The target is the N-terminal of MaoC-like dehydratase domain-containing protein from Lentibacillus.

Target sequence: MNESREVVMTAEWVRQYAQSIEAPLTQVNGNYIAPPTMIMLFWQLFDSWKQEDRFLLHVKQTYHYVCPITSDMTLDCTLTLKKQRKVGSDEYKVYLLTCFYQHEIIATAKTTLMIPGE

Starting nanobody, numbered sequentially along the chain: QVKLEESGGGSVQTGGSLRLTCAASGRTDSIKLVGWFRQAPGKEREFVSGIQLLPIVRGYADSVKGRFTISRDNAKNTVDLQMNSLKPEDTAIYYCAASTSFQFVTGASGYDYWGQGTQVTVSS

Predicted starting complex, target first:
Amino acid sequence: MNESREVVMTAEWVRQYAQSIEAPLTQVNGNYIAPPTMIMLFWQLFDSWKQEDRFLLHVKQTYHYVCPITSDMTLDCTLTLKKQRKVGSDEYKVYLLTCFYQHEIIATAKTTLMIPGE
Amino acid sequence: QVKLEESGGGSVQTGGSLRLTCAASGRTDSIKLVGWFRQAPGKEREFVSGIQLLPIVRGYADSVKGRFTISRDNAKNTVDLQMNSLKPEDTAIYYCAASTSFQFVTGASGYDYWGQGTQVTVSS
């Protein structure tokens, strides 16, 4: 089962996030541009990764944008476990967060987590 | 200290529509997430849809995505579930539930307050 969430990018939320990280608040046609890191807040909206009880380290993060996310958008977002492997005693999980706008992918974030071996 | 009342249940033929409403009263300022669950005879209670109030986030079970729409009326302090293209498999008691969690959760154990339920029956 793929987890999906419909996320409303309100102007207030974009403004609050930008201020919290002291980022400039840029507008295009009266809509705020979400700072590129804002989509990482969406992780709290999904359940599957939270089932991991072991200690997690965030070891790699990449983003890809087709176009900026702006206030006024409603995004359909999914979080998918793409890869899970062991290297020695350590385990790695690679997740892909995908954001759709009007049925088109407009942004992705790839996150690599490591679970240290004992 | 929070009371949830469901309304809008009833009987409809396959392909029909119903709109459920959950009205919250009491100390509602702590409510962060409102969900709809359903339970068919002989089955476990299952998540149907939820709406996180701030930020606004909506989630749907796979079986209802595209057919059901959850929405909130801030002025009336209600949450509605618009159910379109109903199927016999949607027949169940539907429960409104509310959570104080800051996270979007789909498990029943994450919800602190529950309504009494409203019957939805979809005939062939």
């Amino acid at each position: 089962m793929n987890e999906s969430r419909e996320v409303v990018m309100t102007a207030e939320w974009v403004r609050q996030y930008a201020q919290s990280i002291e980022a400039p608040l840029t507008q295009v046609n009266g809509n705020y541009i979400a700072p590129p890191t804002m989509i990482m807040l969406f992780w709290q909206l999904f359940d599957s990764w939270k089932q991991e009880d072991r200690f997690l380290l965030h070891v790699k993060q990449t983003y890809h944008y087709v176009c900026p996310i702006t206030s006024d958008m409603t995004l359909d977002c999914t979080l998918t476990l793409k890869k899970q492997r062991k290297v020695g005693s350590d385990e790695y999980k690679v997740y892909l967060l995908t954001c759709f706008y009007q049925h088109e992918i407009i942004a992705t974030a790839k996150t690599t987590l490591m679970i240290p071996g004992e | 200290q929070v009371k949830l009342e469901e309304s809008g249940g009833g009987s409809v033929q396959t392909g029909g529509s119903l709109r459920l409403t959950c009205a919250a009263s009491g100390r509602t300022d702590s409510i962060k997430l409102v969900g709809w669950f359903r339970q068919a005879p002989g089955k476990e209670r299952e998540f149907v849809s939820g709406i996180q109030l701030l930020p606004i986030v909506r989630g749907y079970a796979d079986s209802v995505k595209g057919r059901f729409t959850i929405s909130r009326d801030n002025a009336k302090n209600t949450v509605d579930l618009q159910m379109n293209s109903l199927k016999p498999e949607d027949t169940a008691i539907y429960y409104c539930a509310a959570s104080t969690s800051f996270q979007f959760v789909t498990g029943a154990s994450g919800y602190d307050y529950w309504g009494q339920g409203t019957q939805v029956t979809v005939s062939s």

All the structures and effects described here are computational predictions, and none has been measured.

## Variant 1: S101N

S101N, in CDR3 of the starting nanobody, has an essentially neutral predicted effect. Neither the serine nor the asparagine makes a lasting contact with the target. Exchanging one small polar side chain for another probably matters little when neither has a partner across the interface. The starting design remains the running best.

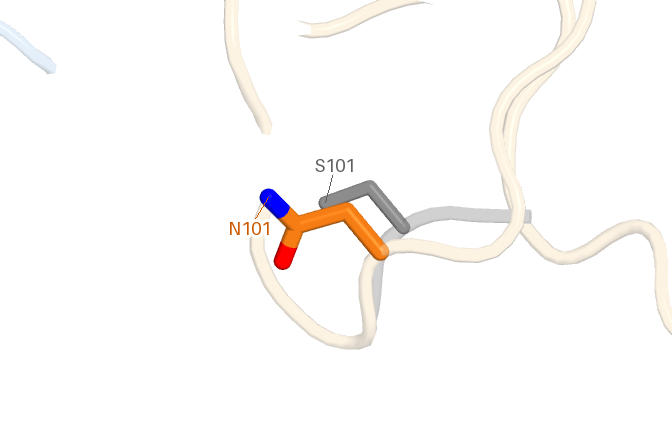
Close-up of S101N, with the old side chain in gray and the new one in orange; target residues, blue in these close-ups, are too distant to appear here. These views use one predicted model apiece and draw its polar contacts as dashes; a bond that most other predictions lack is treated as absent in the text.

## Variant 2: R58H

For the CDR2 mutation R58H, the predicted effect is negative. The binder's R58 holds E6, on a strand of the target, in two ways: through a hydrogen bond between the two backbones and through a salt bridge between the side chains.

Histidine keeps the backbone bond but replaces the salt bridge with an ordinary hydrogen bond. It is shorter than arginine and mostly uncharged at neutral pH, so the likely cost is the lost attraction to the glutamate's negative charge. R58 stays.

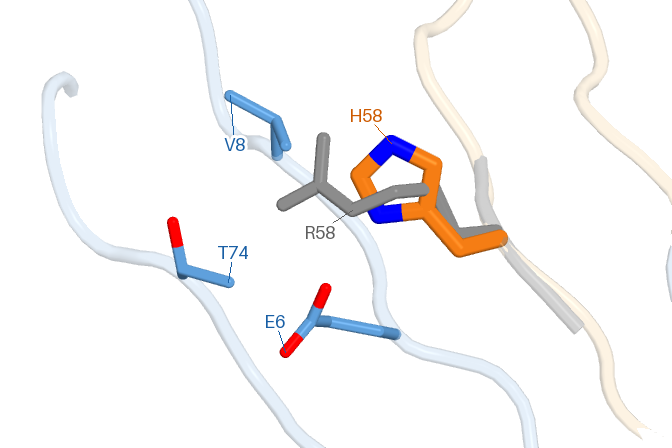
R58H shown with target residues E6, V8 and T74.

## Variant 3: P55R

P55R, also in CDR2, has a negative predicted effect. The original proline rests against W13, on a target helix, where its compact nonpolar ring suits the broad aromatic surface of tryptophan.

The arginine variant yields no reliable binding pose, so its contacts cannot be described. A long, charged, flexible side chain may be a poor substitute for a ring that both packs and stiffens the loop, but that is an inference from chemistry alone. The mutation is discarded.

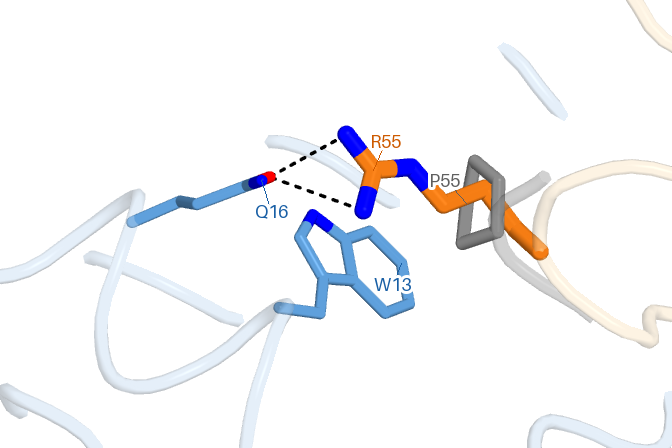
P55R shown with target residues W13 and Q16.

## Variant 4: V105L

With V105L in CDR3, the predicted effect is positive. Valine only grazes the target's D47. Leucine, one carbon longer, packs against the target's R5 and makes a backbone hydrogen bond with D47. Although arginine has a charged tip, its hydrocarbon stem offers a good surface to a nonpolar side chain.

The neighboring binder residues adjust as well. F104 leaves the target's R5 and settles against D47 and K50, while Q103 gives up its side-chain hydrogen bonds to the target's Q44 and K50 for a backbone hydrogen bond with K50. The benefit may therefore come from a reseating of this stretch of CDR3 as much as from leucine's own contacts. This variant becomes the running best.

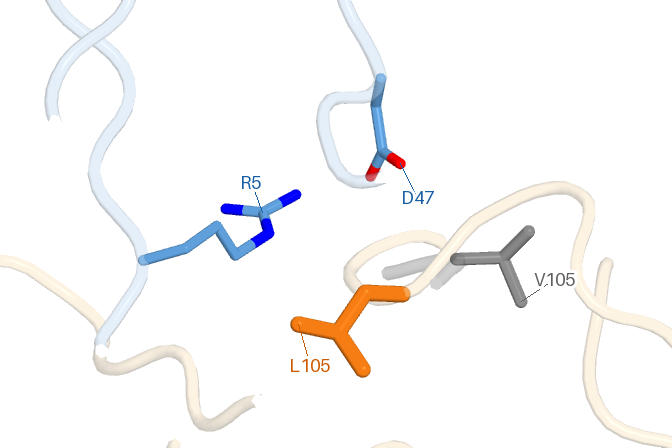
V105L shown with target residues R5 and D47.

## Variant 5: F104H

Adding F104H to the V105L design leaves the prediction about where it was. Phenylalanine at this CDR3 position lies against the target's D47 and K50, whereas histidine keeps only the contact with K50.

Both side chains are flat rings, and the surface they meet is charged, so a smaller, more polar ring may serve about as well as a purely hydrophobic one. With nothing gained, the running best keeps F104.

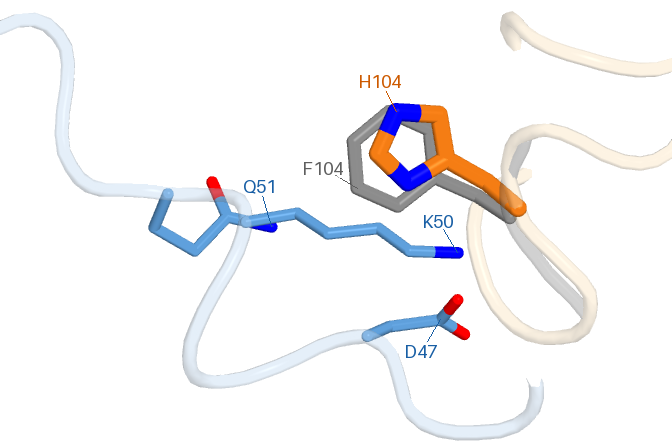
F104H shown with target residues D47, K50 and Q51.

## Variant 6: V57T

The predicted effect of V57T, in CDR2, is negative. The binder's V57 nestles among R5 and V7 of the target strand and L45 of a target helix. Threonine still meets R5 and L45 but does not pack against V7.

The two amino acids have nearly the same shape, with a hydroxyl in threonine replacing one of valine's methyl groups. That makes this a fairly clean test of polarity. The hydroxyl gains no hydrogen bond to the target, and placing it in a largely nonpolar patch probably explains the decline. Valine is retained.

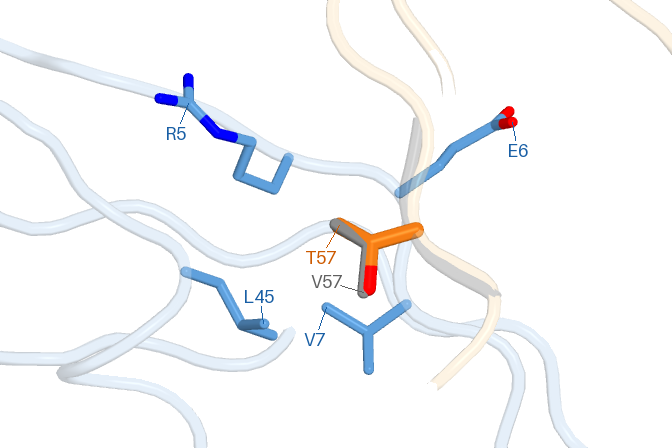
V57T shown with target residues R5, E6, V7 and L45.

## Variant 7: P55N

P55N produces a strongly negative predicted effect. Asparagine packs against the target's W13 just as proline does, so a lost contact does not account for the size of the drop.

Both asparagine and arginine are more polar than proline, and both allow the backbone more freedom. Their results suggest that this CDR2 position depends on proline's rigidity, its nonpolar face, or both. Merely touching the tryptophan appears to be insufficient, and P55 stays.

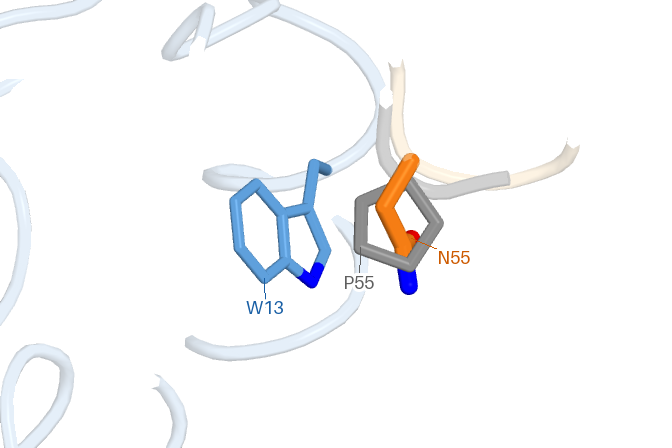
P55N shown with target residue W13.

## Variant 8: L53F

L53F, in CDR2, has a positive predicted effect. Neither leucine nor phenylalanine is in steady contact with the target, so the contacts do not explain the improvement.

The larger aromatic side chain might support the CDR2 loop from within the nanobody, though this is conjecture. The mutation is carried forward, and the running best is now L53F/V105L.

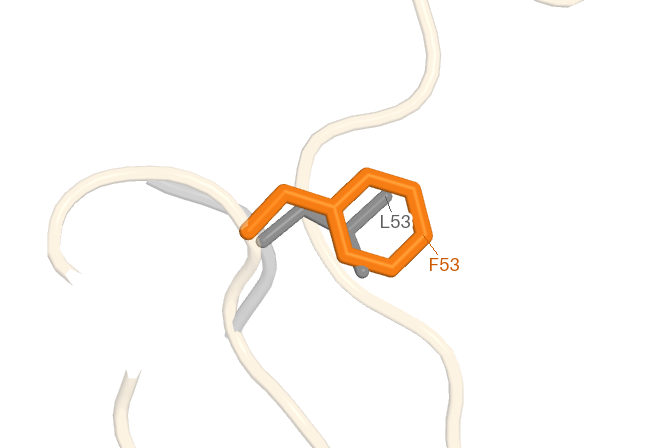
Close-up of L53F, with no target residue near enough to be drawn.

## Variant 9: F104H

On the L53F/V105L background, the predicted effect of F104H is roughly neutral. This time histidine packs against both D47 and K50 of the target, matching the contacts of phenylalanine.

Histidine thus fares much the same whether or not it reaches D47. This supports the idea that either ring is acceptable here, and it cautions against reading too much into a single packing contact. F104 is kept.

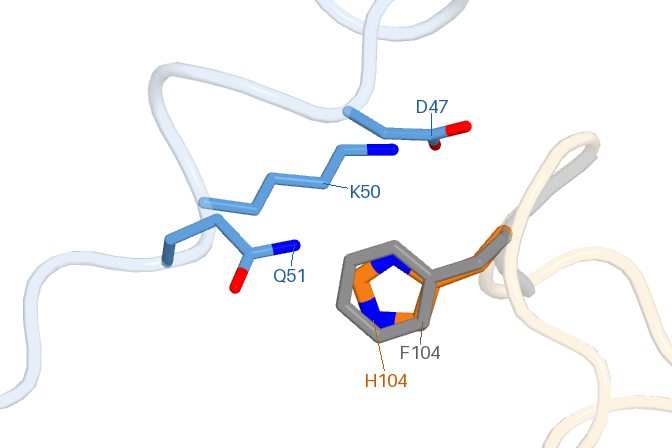
F104H on the L53F/V105L background, shown with target residues D47, K50 and Q51.

## Variant 10: L105T

For L105T in CDR3, the predicted effect is negative. Threonine makes a hydrogen bond to the target's D47, but leucine's packing on R5 and the backbone hydrogen bond with D47 both disappear.

The loop also slips back toward its starting arrangement. The binder's F104 leaves D47 and K50 for the target's R5 and L45, and Q103 loses its backbone bond with K50. In CDR2, V57 registers a contact with the target's V7, which is not enough to compensate.

Threonine and the original valine are both short and branched next to the backbone, and both fare worse than leucine. Leucine's reach toward R5 therefore seems to be what holds CDR3 in the more favorable arrangement. L105 remains.

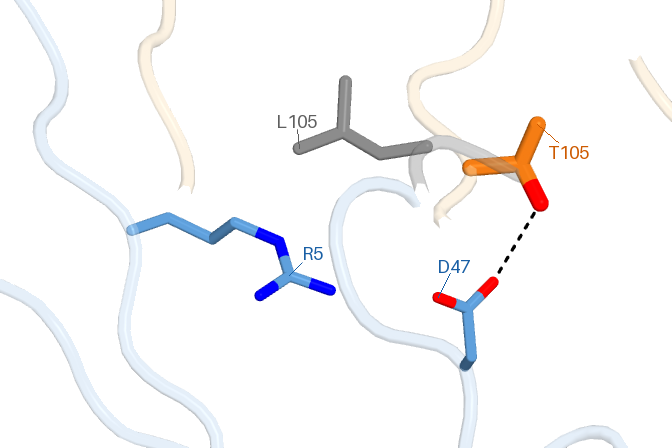
L105T shown with target residues R5 and D47.

## Variant 11: I56Y

I56Y gives a negative predicted effect. Isoleucine at this CDR2 position packs against the target's V8, and their backbones share a hydrogen bond. Tyrosine preserves both interactions, while the binder's V57 and R58 pick up packing on the target's V7 and E6, respectively.

The contacts alone do not explain the decline. One possibility is that isoleucine's compact, branched shape fits better beside a valine than a bulky ring with a polar tip does. The running best keeps I56.

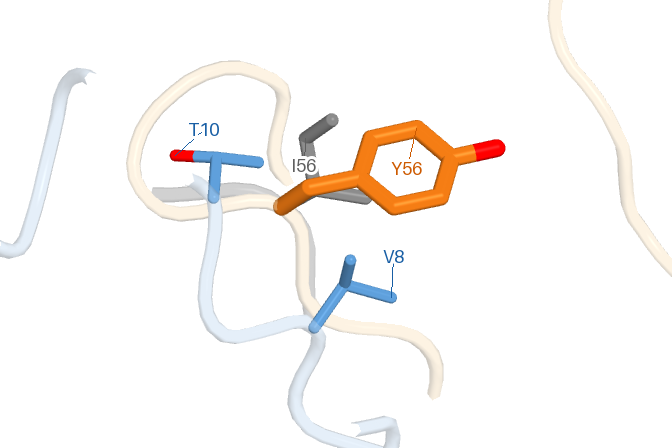
I56Y shown with target residues V8 and T10.

## Variant 12: F102Q

The CDR3 mutation F102Q makes little predicted difference. Phenylalanine only brushes the target's Q44, L45 and K50, and glutamine is left with a faint contact to K50.

That a large change in chemistry has so little effect suggests this side chain contributes little to the interface in the present design. The mutation is not adopted.

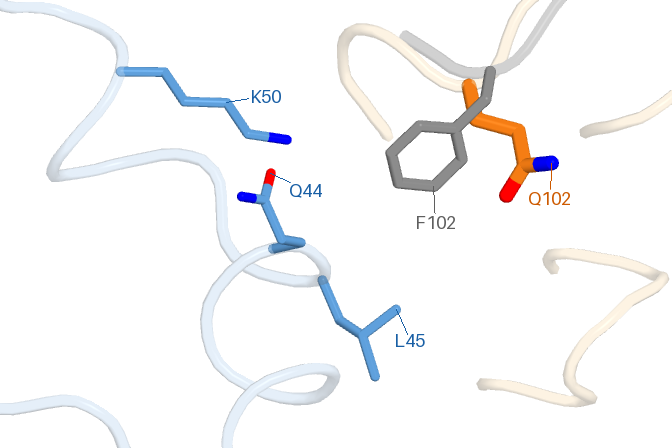
F102Q shown with target residues Q44, L45 and K50.

## Variant 13: R58N

With R58N in CDR2, the predicted effect is strongly negative. Like histidine, asparagine preserves the backbone pairing with the target's E6 and forms a further hydrogen bond to it, but it cannot make arginine's salt bridge.

Two different polar replacements now point the same way: a hydrogen bond seems to be a poor substitute for a positive charge. Asparagine's shorter reach may be why it loses more than histidine, although their contacts do not distinguish them. Arginine stays.

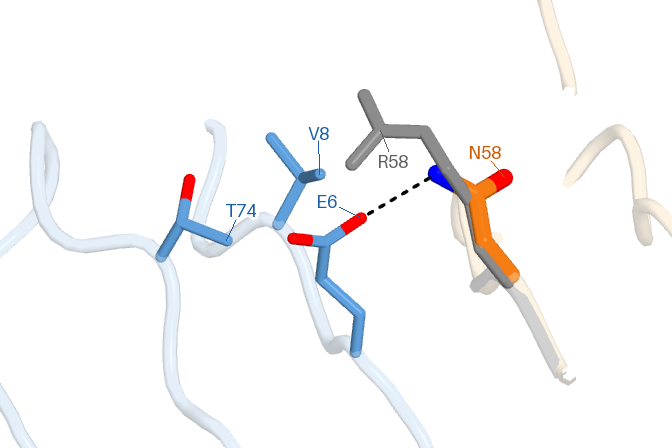
R58N shown with target residues E6, V8 and T74.

## Variant 14: R58E

R58E has a large negative predicted effect. Where arginine forms a salt bridge and a backbone hydrogen bond with the target's E6, the glutamate variant cannot be placed on the target with confidence, so no specific contacts can be assigned to it.

In the earlier pose, this mutation would put a negative charge beside another negative charge. Repulsion is a plausible explanation, and it agrees with the preference for arginine over both neutral replacements. The running best is unchanged.

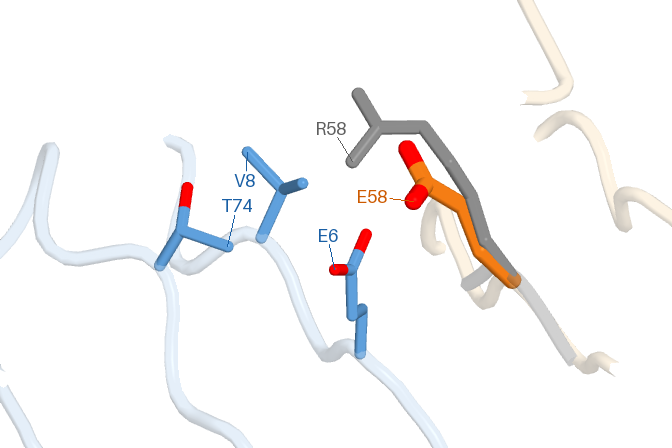
R58E, laid onto the earlier design's pose, shown with target residues E6, V8 and T74.

## Variant 15: Q52L

The predicted effect of Q52L, in CDR2, is positive. Both glutamine and leucine make only glancing contact with the target's L45. Nearby, the binder's V57 packs against the target's V7, but that contact also appears in variants that fare worse and is unlikely to be the whole explanation.

Replacing a polar amide with a hydrocarbon side chain may better suit the edge of the nonpolar patch around L45, though the contacts give little direct evidence. The mutation joins the running best.

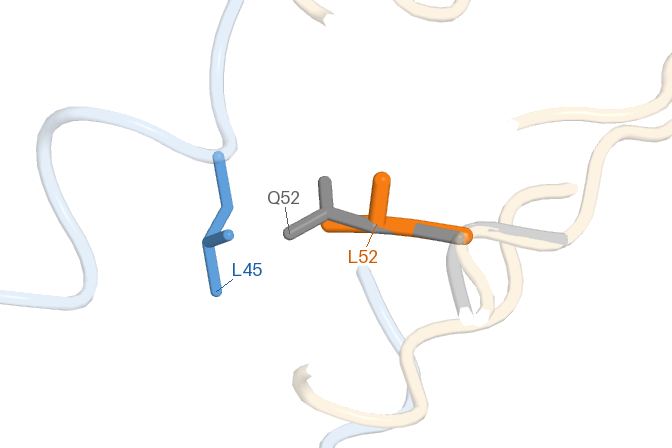
Q52L shown with target residue L45.

## The resulting design

The best design overall carries Q52L/L53F/V105L. Its predicted binding is far better than that of the starting nanobody, and its interface is modelled with confidence.

Final sequence: QVKLEESGGGSVQTGGSLRLTCAASGRTDSIKLVGWFRQAPGKEREFVSGILFLPIVRGYADSVKGRFTISRDNAKNTVDLQMNSLKPEDTAIYYCAASTSFQFLTGASGYDYWGQGTQVTVSS

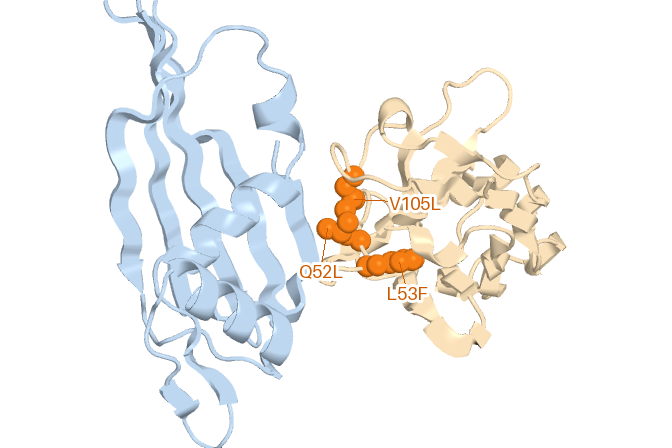
The whole final complex, with the target in pale blue, the binder in pale orange and the side chains that differ from the start as orange spheres.

## What this target wants from a binder

The predictions favor a CDR2 that lies along the target's strand, with backbone hydrogen bonds from binder positions 56 and 58 to V8 and E6. The preferred side chains are proline at 55 against the target's W13, isoleucine at 56 against V8, a small nonpolar valine at 57 among R5, V7 and L45, and a positively charged arginine at 58 for E6. Leucine at 52 and phenylalanine at 53 are also favored, although they make little or no direct contact.

In CDR3, the predictions favor leucine at 105, long enough to pack on the target's R5 while a backbone hydrogen bond engages D47. Position 104 accepts either phenylalanine or histidine against D47 and K50. Position 101 tolerates asparagine, and 102 tolerates glutamine before Q52L is added, though F102 packs on the target's Q44 and L45 in the final model. That model also has the binder's Q103 hydrogen bonded to K50 and T106 to D47, while framework K65 forms a hydrogen bond with the target's S4 and a salt bridge with D76. These three binder positions are untested.

The changes to avoid, according to the predictions, are removing or reversing the charge at 58, replacing proline 55 with a flexible polar residue, putting a bulky tyrosine at 56, adding polarity at 57, and shortening the side chain at 105.